Interviewer: Let's start with the sequences. What is the target?

Designer: It is the small subunit of a bacterial assimilatory nitrite reductase (NAD(P)H), possibly one domain of it. Target sequence: MKLKTVGPLETLPDREGYLFRSGAYEIALFRSGESVSALENGCPHAGASLCSGFSDGKIVVCPWHGWEFEIESGKGLSVEGIDAETFRVVVEDGIVKVELPD

Interviewer: And the binder?

Designer: A 93-residue minibinder built from helices. Starting binder sequence: SMSPEELRYEFEKYKHMMKEHLKVTRELKAESTDPELRRKLQELEDEIVKVLKKLEKVEEITDELIKEMRDLATYFVNRLEEYIAEHERLEAQ

Computed backbone of the complex, before any changes:
């Protein structure tokens, strides 16, 4: 596991998804004020882009089939037991970093 | 029946989904060279645009409207999935 630098916190949109690519990973980042959450960008249902999904700041909706996920936890709200994968995010000195497998 | 807040949430959710379906439809049409597939994609694009234009004029969000929007979003994504599969088959020839 390594921390990968995304960029300054203030460059991330508030309440919209931001796509971060690093190697083979596509990470949907969601900022809420000073907090940032990270989900695997591919929706676990059919692989649609979660960073493009509708969000109210707490829930993101997959834009393809409308499956809903809690942004902070990845918990699936549409089908029990089908959750979005999450990644640890660190904000140090105003810089967002995400922890990804090596 | 849903509260006004729930109705607004569902309305914005399905509208957003249909906007994404439109975006993908346009992208696939730009990639496709098969005339019959391009015609089908144009028809789908026109249907989605017509619905989205009507939704911009909605004054009252009702449970019945939300059900209709859900059915439309489902219909659009199913057709788009068929056309994506057709495109992939044609590219493999």
């Amino acid at each position: 596991m390594k921390l990968k630098t995304v960029g300054p916190l203030e460059t991330l949109p508030d309440r919209e998804g931001y796509l971060f690519r690093s190697g083979a990973y596509e990470i949907a980042l969601f900022r809420s004020g000073e907090s940032v959450s990270a989900l695997e960008n591919g929706c676990p249902h059919a692989g649609a882009s979660l960073c493009s999904g509708f969000s109210d700041g707490k829930i993101v909706v997959c834009p393809w089939h409308g499956w809903e996920f809690e942004i902070e936890s990845g918990k699936g709200l549409s089908v029990e037991g089908i959750d979005a994968e999450t990644f640890r995010v660190v904000v140090e000195d105003g810089i967002v970093k995400v922890e990804l497998p090596d | 029946s849903m509260s006004p807040e729930e109705l607004r949430y569902e309305f914005e959710k399905y509208k957003h989904m249909m906007k994404e379906h439109l975006k993908v439809t346009r992208e696939l049409k730009a990639e496709s060279t098969d005339p019959e597939l391009r015609r089908k994609l144009q028809e789908l694009e026109d249907e989605i645009v017509k619905v989205l234009k009507k939704l911009e004029k909605v004054e009252e969000i009702t449970d019945e409207l939300i059900k209709e929007m859900r059915d439309l979003a489902t219909y659009f994504v199913n057709r788009l999935e068929e056309y994506i599969a057709e495109h992939e088959r044609l590219e493999a020839q």

Interviewer: Where does the binder sit?

Designer: On a patch formed by the target's S52 to D56, I59, V61 to G66 and E68. It mixes exposed aromatics, F54 and W64, with polar spots and one acid, E68. Binder helix 1 runs along most of it: Y9, E12, K13 and H16 lie near F54, K13 also pairs its charge with E68, M17 and E20 meet P63, and H21 and V24 meet W64. Helix 3 adds V77, L80, E81 and I84 around W64 and H65.

Interviewer: How solid is all this?

Designer: The structures and the binding effects alike are computed, not measured, so every outcome is a prediction, and whether any design really binds is unknown.

Interviewer: The first candidate carries three helix 1 mutations: M17→Q, E20→M and H21→K. In the reference, M17 covers the target's P63, H65 and G66, E20 rests on P63, and H21 lies on W64 and hydrogen-bonds to its backbone. Would the complex be more or less stable?

Designer: Much less stable, by prediction, so the reference stays as it is. The model finds no reliable placement for the new side chains, so there are no new contacts to read. One plausible factor is that Q17 puts a polar group where a greasy one covered P63, but the three mutations can't be separated.

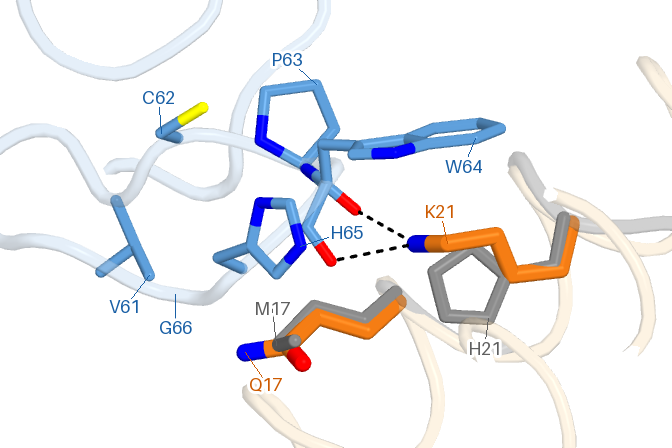
M17→Q and H21→K on the binder, with the old side chains in gray, the new ones in orange and target residues V61, C62, P63, W64, H65 and G66 in blue. The close-ups each come from a single predicted structure, whose polar contacts are dashed; the discussion ignores those that don't recur across predictions.

Interviewer: Now helix 3. L80 lies against the target's W64, and the candidate has L80→F. Describe the binding consequence.

Designer: Improvement, as predicted. L80→F is carried forward, and the reference now has F80. The new ring still sits on W64, and the likely gain is aromatic surface meeting aromatic surface. It isn't free: in the model, Y9 loses its hydrogen bond to E68, and H21 and V24 lose their packing on W64.

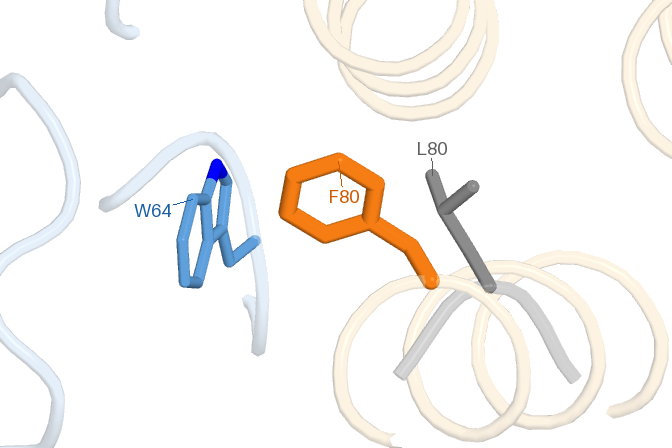
L80→F on the binder beside the target's W64.

Interviewer: Back to helix 1, where E12 touches the target's F54. What is the expected affinity change for E12→K?

Designer: None to speak of, so the mutation is not carried forward. K12 still lies against F54. The charge flips, yet the modelled contact is the same, perhaps because the carbon chain of either residue can cover part of the ring.

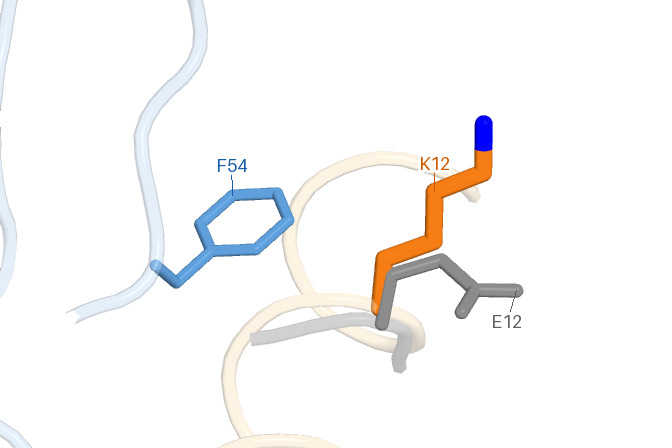
E12→K on the binder beside the target's F54.

Interviewer: Y9, near the start of the same helix, now touches only F54. The candidate is Y9→F, which removes just the hydroxyl. Would you expect it to destabilise the binder–target complex?

Designer: No, the complex is likely stabilised, and Y9→F joins L80→F in the reference. F9 keeps F54 and also reaches D56. With the hydrogen bond to E68 already gone, the hydroxyl probably had little to offer here, and burying a polar group without a partner has a cost.

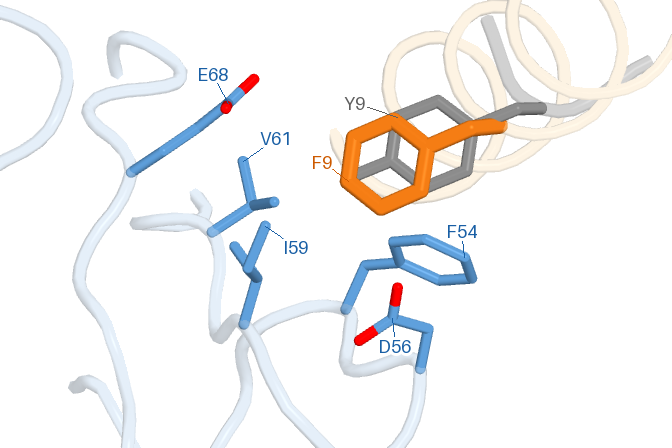
Y9→F on the binder among target residues F54, D56, I59, V61 and E68.

Interviewer: On helix 3, V77 nestles against the target's W64 and H65. Does V77→Y favour or disfavour binding?

Designer: It is predicted to disfavour it, so V77 stays. Y77 touches the same two residues, and F9 even gains I59. But F80 comes away from W64, and H21 loses a hydrogen bond to the backbone of P63. The larger side chain probably crowds its neighbours.

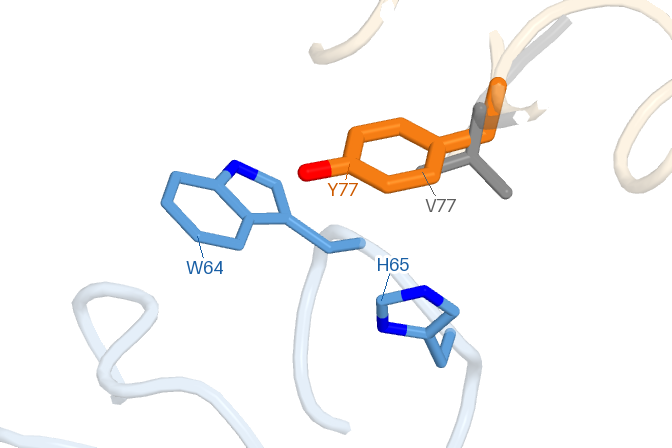
V77→Y on the binder beside target residues W64 and H65.

Interviewer: Next, a triple: E10→D, M17→V and R70→K. E10 sits near the target's E68, like charge facing like. M17 covers P63, H65 and G66, and R70, on helix 3, touches nothing on the target. If I introduce all three, does binding go down?

Designer: Yes, it is predicted to drop sharply, and none of the three is kept. D10 is still an acid close to E68, and K70 still makes no contact. V17 keeps only P63, and H21 again loses its bond to the P63 backbone. The shorter valine may leave part of the surface uncovered, though the blame can't be pinned on one mutation.

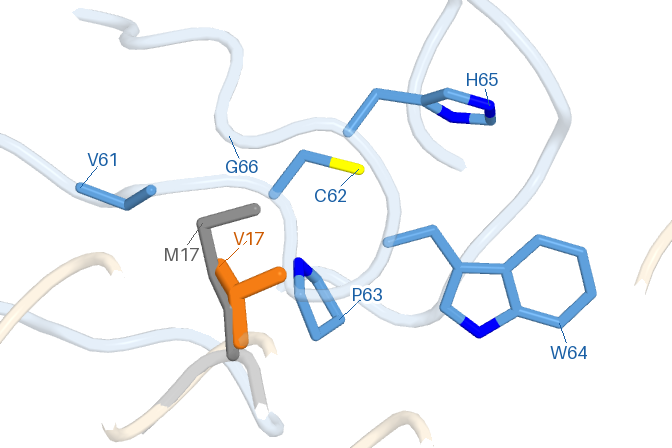
M17→V on the binder with target residues V61, C62, P63, W64, H65 and G66.

Interviewer: H87 lies further along helix 3, away from the target. With H87→F in the binder, would the complex be more or less stable?

Designer: About equally stable, as modelled, and the reference is unchanged. F87 finds no target residue either. A side chain that doesn't reach the interface has little direct way to alter it.

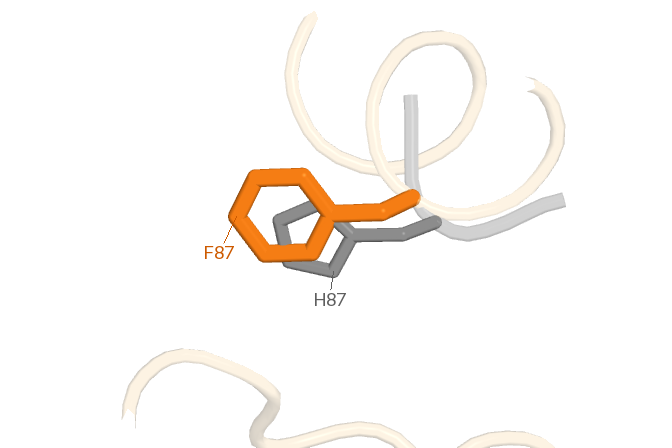
H87→F on the binder, with no target residue close enough to be drawn.

Interviewer: Another triple, all on helix 1: P4→E, M17→V and E20→Y. P4 is clear of the target, M17 covers P63, H65 and G66, and E20 rests on P63. The binding consequence?

Designer: Decline, in the prediction, so the reference holds. Y20 does gain W64 alongside P63, and F9 picks up I59 and E68. Against that, V17 makes only faint contacts, and hydrogen bonds from H16 and H21 to the target's backbone disappear. Losing those polar anchors may outweigh the added aromatic contact, but the three mutations remain entangled.

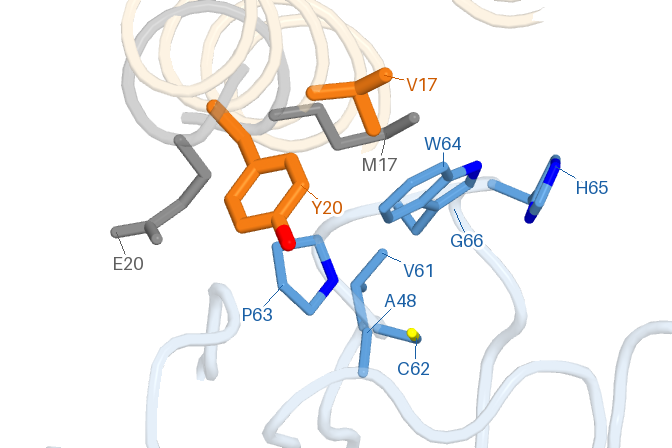
M17→V and E20→Y on the binder with target residues A48, V61, C62, P63, W64, H65 and G66.

Interviewer: The next candidate combines M17→A, E20→T and E81→H. M17 and E20 have the contacts you've described, and E81, on helix 3, hydrogen-bonds to the target's H65. What is the expected affinity change?

Designer: A large decrease, so all three are dropped. The model gives no dependable position for the new side chains. Alanine and threonine are both smaller than what they replace, so lost coverage is a reasonable guess, but the contacts can't confirm it.

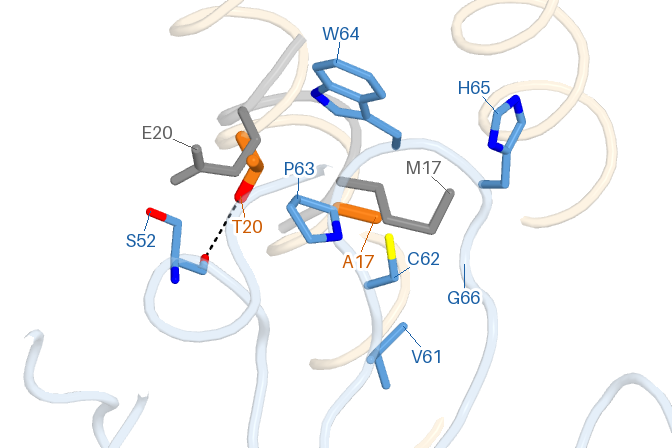
M17→A and E20→T on the binder with target residues S52, V61, C62, P63, W64, H65 and G66.

Interviewer: K13, in the middle of the helix 1 contact, packs against the target's V61 and forms a salt bridge with E68. Would you expect K13→G to destabilise the complex?

Designer: Yes, it is likely destabilised, and K13 stays. G13 only grazes F54, and H16 loses a hydrogen bond to that residue's backbone, while F9 gains I59. Glycine has no side chain, so both the salt bridge and the cover over V61 vanish, which probably explains the drop.

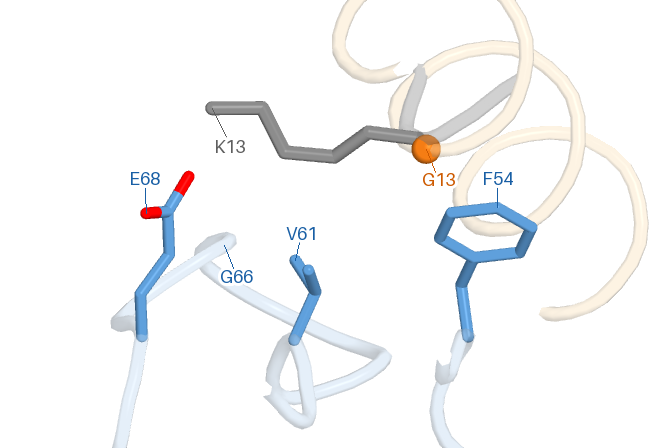
K13→G on the binder with target residues F54, V61, G66 and E68.

Interviewer: Suppose K13→G comes with E20→Y and A73→P. K13 and E20 have the contacts already given, and A73, on helix 3, doesn't touch the target. Does the set favour or disfavour binding?

Designer: It is predicted to disfavour it strongly, and the reference stays put. Y20 spreads over S52, P63 and W64, P73 brushes W64, and H21 and V24 regain W64. Yet G13 has only a slight touch on F54, M17 lets go of H65, and E81 loses its hydrogen bond there. The missing salt bridge is one likely cost, but it can't be weighed separately from the other two changes.

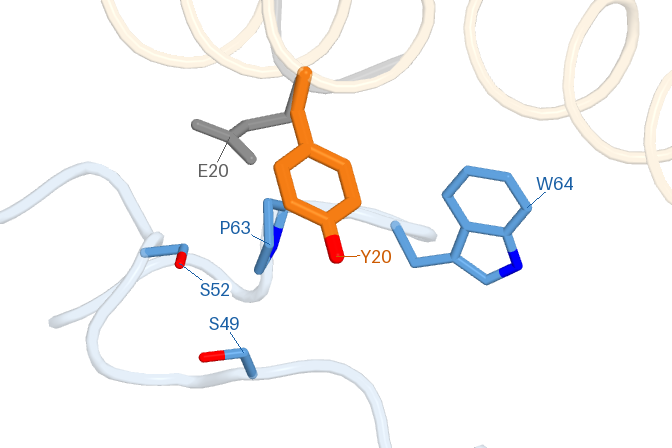
E20→Y on the binder with target residues S49, S52, P63 and W64.

Interviewer: What about K13→G with D63→P and T74→D? Those last two are on helix 3 and make no target contact. Does binding go down?

Designer: Yes, it is predicted to drop, and nothing is carried forward. P63 and D74 on the binder remain out of contact. The interface changes match those of K13→G alone: a weak touch on F54, F9 gaining I59, and H16 losing its bond to the F54 backbone. The lost lysine is again the likeliest common cause.

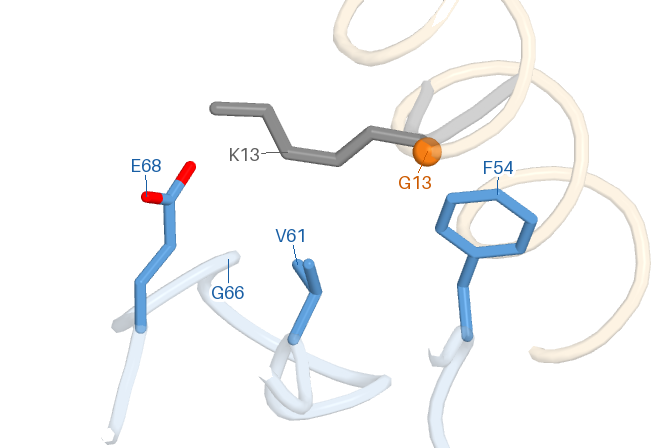
K13→G on the binder with target residues F54, V61, G66 and E68.

Interviewer: Now K13→G with M17→V and A73→P. K13 still holds V61 and E68, M17 covers P63, H65 and G66, and A73 touches nothing. Would the complex be more or less stable?

Designer: More stable, as predicted, and all three join the reference alongside F9 and F80. P73 now lies against H65, F9 reaches I59, and H21 and V24 pack on W64. There are losses too: the K13 salt bridge, M17's contacts with H65 and G66, and hydrogen bonds from H16, H21 and E81. My inference is that extra nonpolar contact around W64 and H65 compensates. Only the set earns credit, since K13→G alone is predicted to hurt.

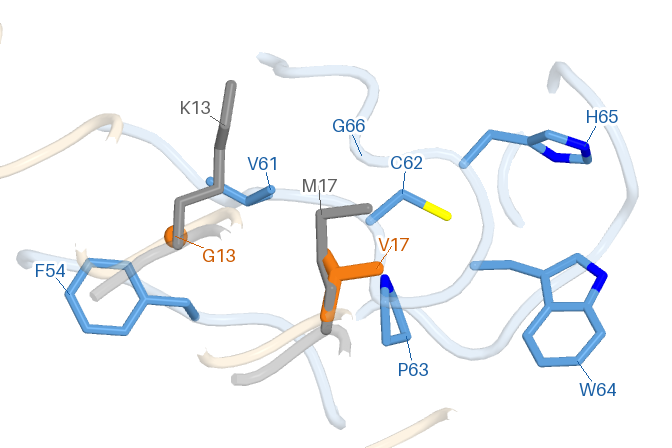
K13→G and M17→V on the binder with target residues F54, V61, C62, P63, W64, H65 and G66.

Interviewer: Against that updated reference, E20 still rests on P63. Take E20→Y by itself: a verdict on the consequence?

Designer: Decline, and a steep one in the prediction, so E20 stays. Y20 touches both P63 and W64, which looks like a gain. The contacts don't explain the result.

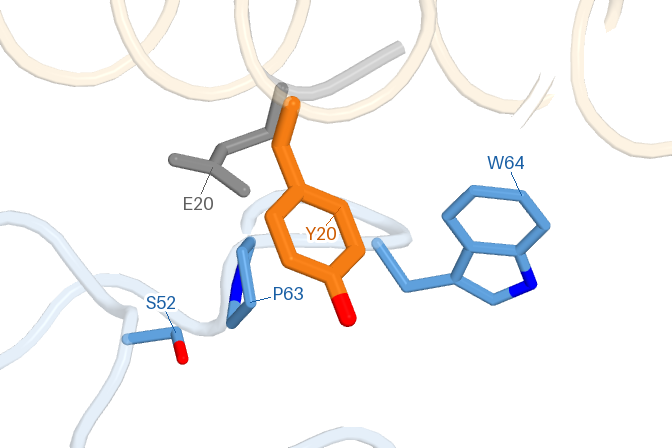
E20→Y on the binder with target residues S52, P63 and W64.

Interviewer: And E20→Y together with V49→I on helix 2 and R89→K on helix 3, two positions that don't touch the target? What is the expected affinity change?

Designer: A large decrease again, so the reference is unchanged. Y20 makes the same contacts with P63 and W64, while I49 and K89 stay clear of the target. Since E20→Y alone also does badly, it is the likeliest source, though the contacts still don't show why.

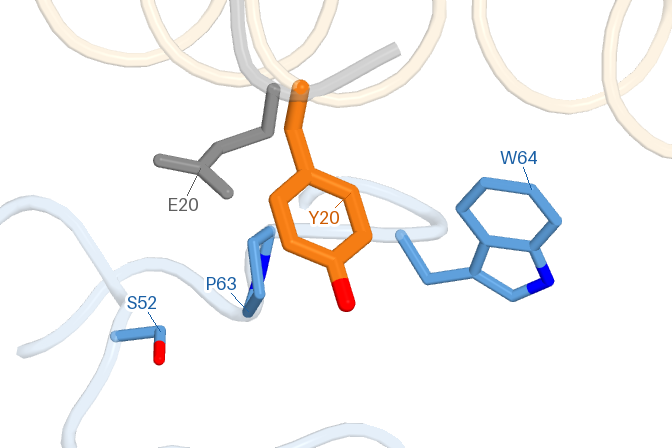
E20→Y on the binder with target residues S52, P63 and W64.

Interviewer: E10 still faces the target's E68, acid to acid. Would you expect E10→L to destabilise the complex?

Designer: Yes, it is likely destabilised, and E10 stays. L10 lies against E68, and Y14 gains V61, G66 and a hydrogen bond to E68. Removing the like charge sounds helpful, but a greasy side chain is a poor match for an acid, which may be part of the answer.

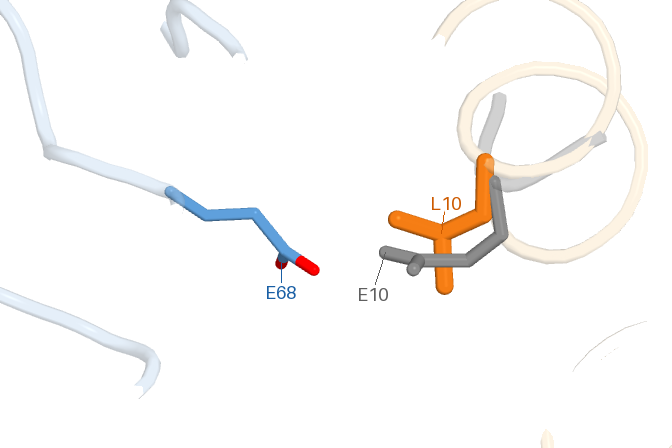
E10→L on the binder beside the target's E68.

Interviewer: One more triple on helix 1: E10→A, H21→F and V24→L. E10 is near E68, H21 packs on W64 and hydrogen-bonds to its backbone, and V24 also packs on W64. Does the set favour or disfavour binding?

Designer: It is predicted to disfavour it strongly, and none is kept. The new side chains have no trustworthy placement. Phenylalanine can't make the side-chain hydrogen bond that H21 makes, so that loss may contribute, but the three changes come together.

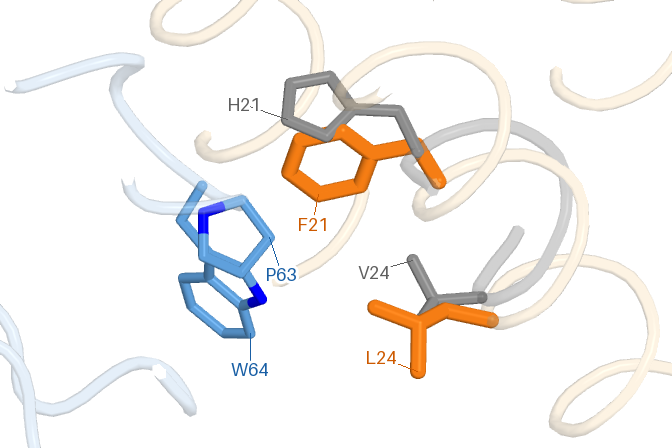
H21→F and V24→L on the binder with target residues P63 and W64.

Interviewer: So where does the reference end up?

Designer: With Y9→F, K13→G, M17→V, A73→P and L80→F, predicted to bind far better than the starting design. Final binder sequence: SMSPEELRFEFEGYKHVMKEHLKVTRELKAESTDPELRRKLQELEDEIVKVLKKLEKVEEITDELIKEMRDLPTYFVNRFEEYIAEHERLEAQ

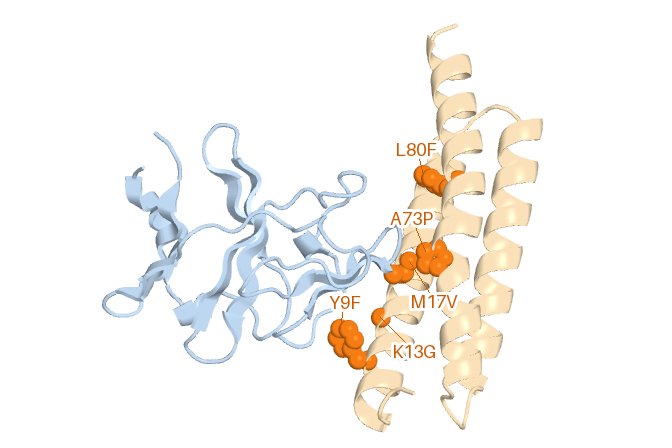
The whole final complex, with the target in pale blue, the binder in pale orange and the side chains that differ from the start as orange spheres.

Interviewer: What does this target want from a binder?

Designer: The predictions favor nonpolar side chains against its aromatic patches. At position 80, phenylalanine on W64 beats leucine. At position 9, phenylalanine beats tyrosine, and in the final model it touches F54, D56, I59 and V61. Position 77 suits compact valine better than tyrosine.

Interviewer: And the polar positions?

Designer: Keep H21, which packs on W64 and hydrogen-bonds to its backbone; lysine and phenylalanine there appear only in sets that fare much worse. H16 is never varied, but it bonds to the S52 backbone and packs on G53 and F54, so it looks worth keeping. Keep E20 as well: tyrosine alone is strongly disfavoured, for reasons the contacts don't reveal. Keep E10 despite its like-charged neighbour, since leucine is predicted to be worse. Position 12 accepts glutamate or lysine.

Interviewer: Where is the advice least certain?

Designer: At positions 13, 17 and 73. Glycine at 13 is predicted to hurt alone and to help only alongside V17 and P73. Valine at 17 also appears in two sets that do worse. So treat those three as a package, not as separate rules. Above all, avoid judging a mutation by contact alone: Y20 and Y77 both touch the target, and both are predicted to weaken binding.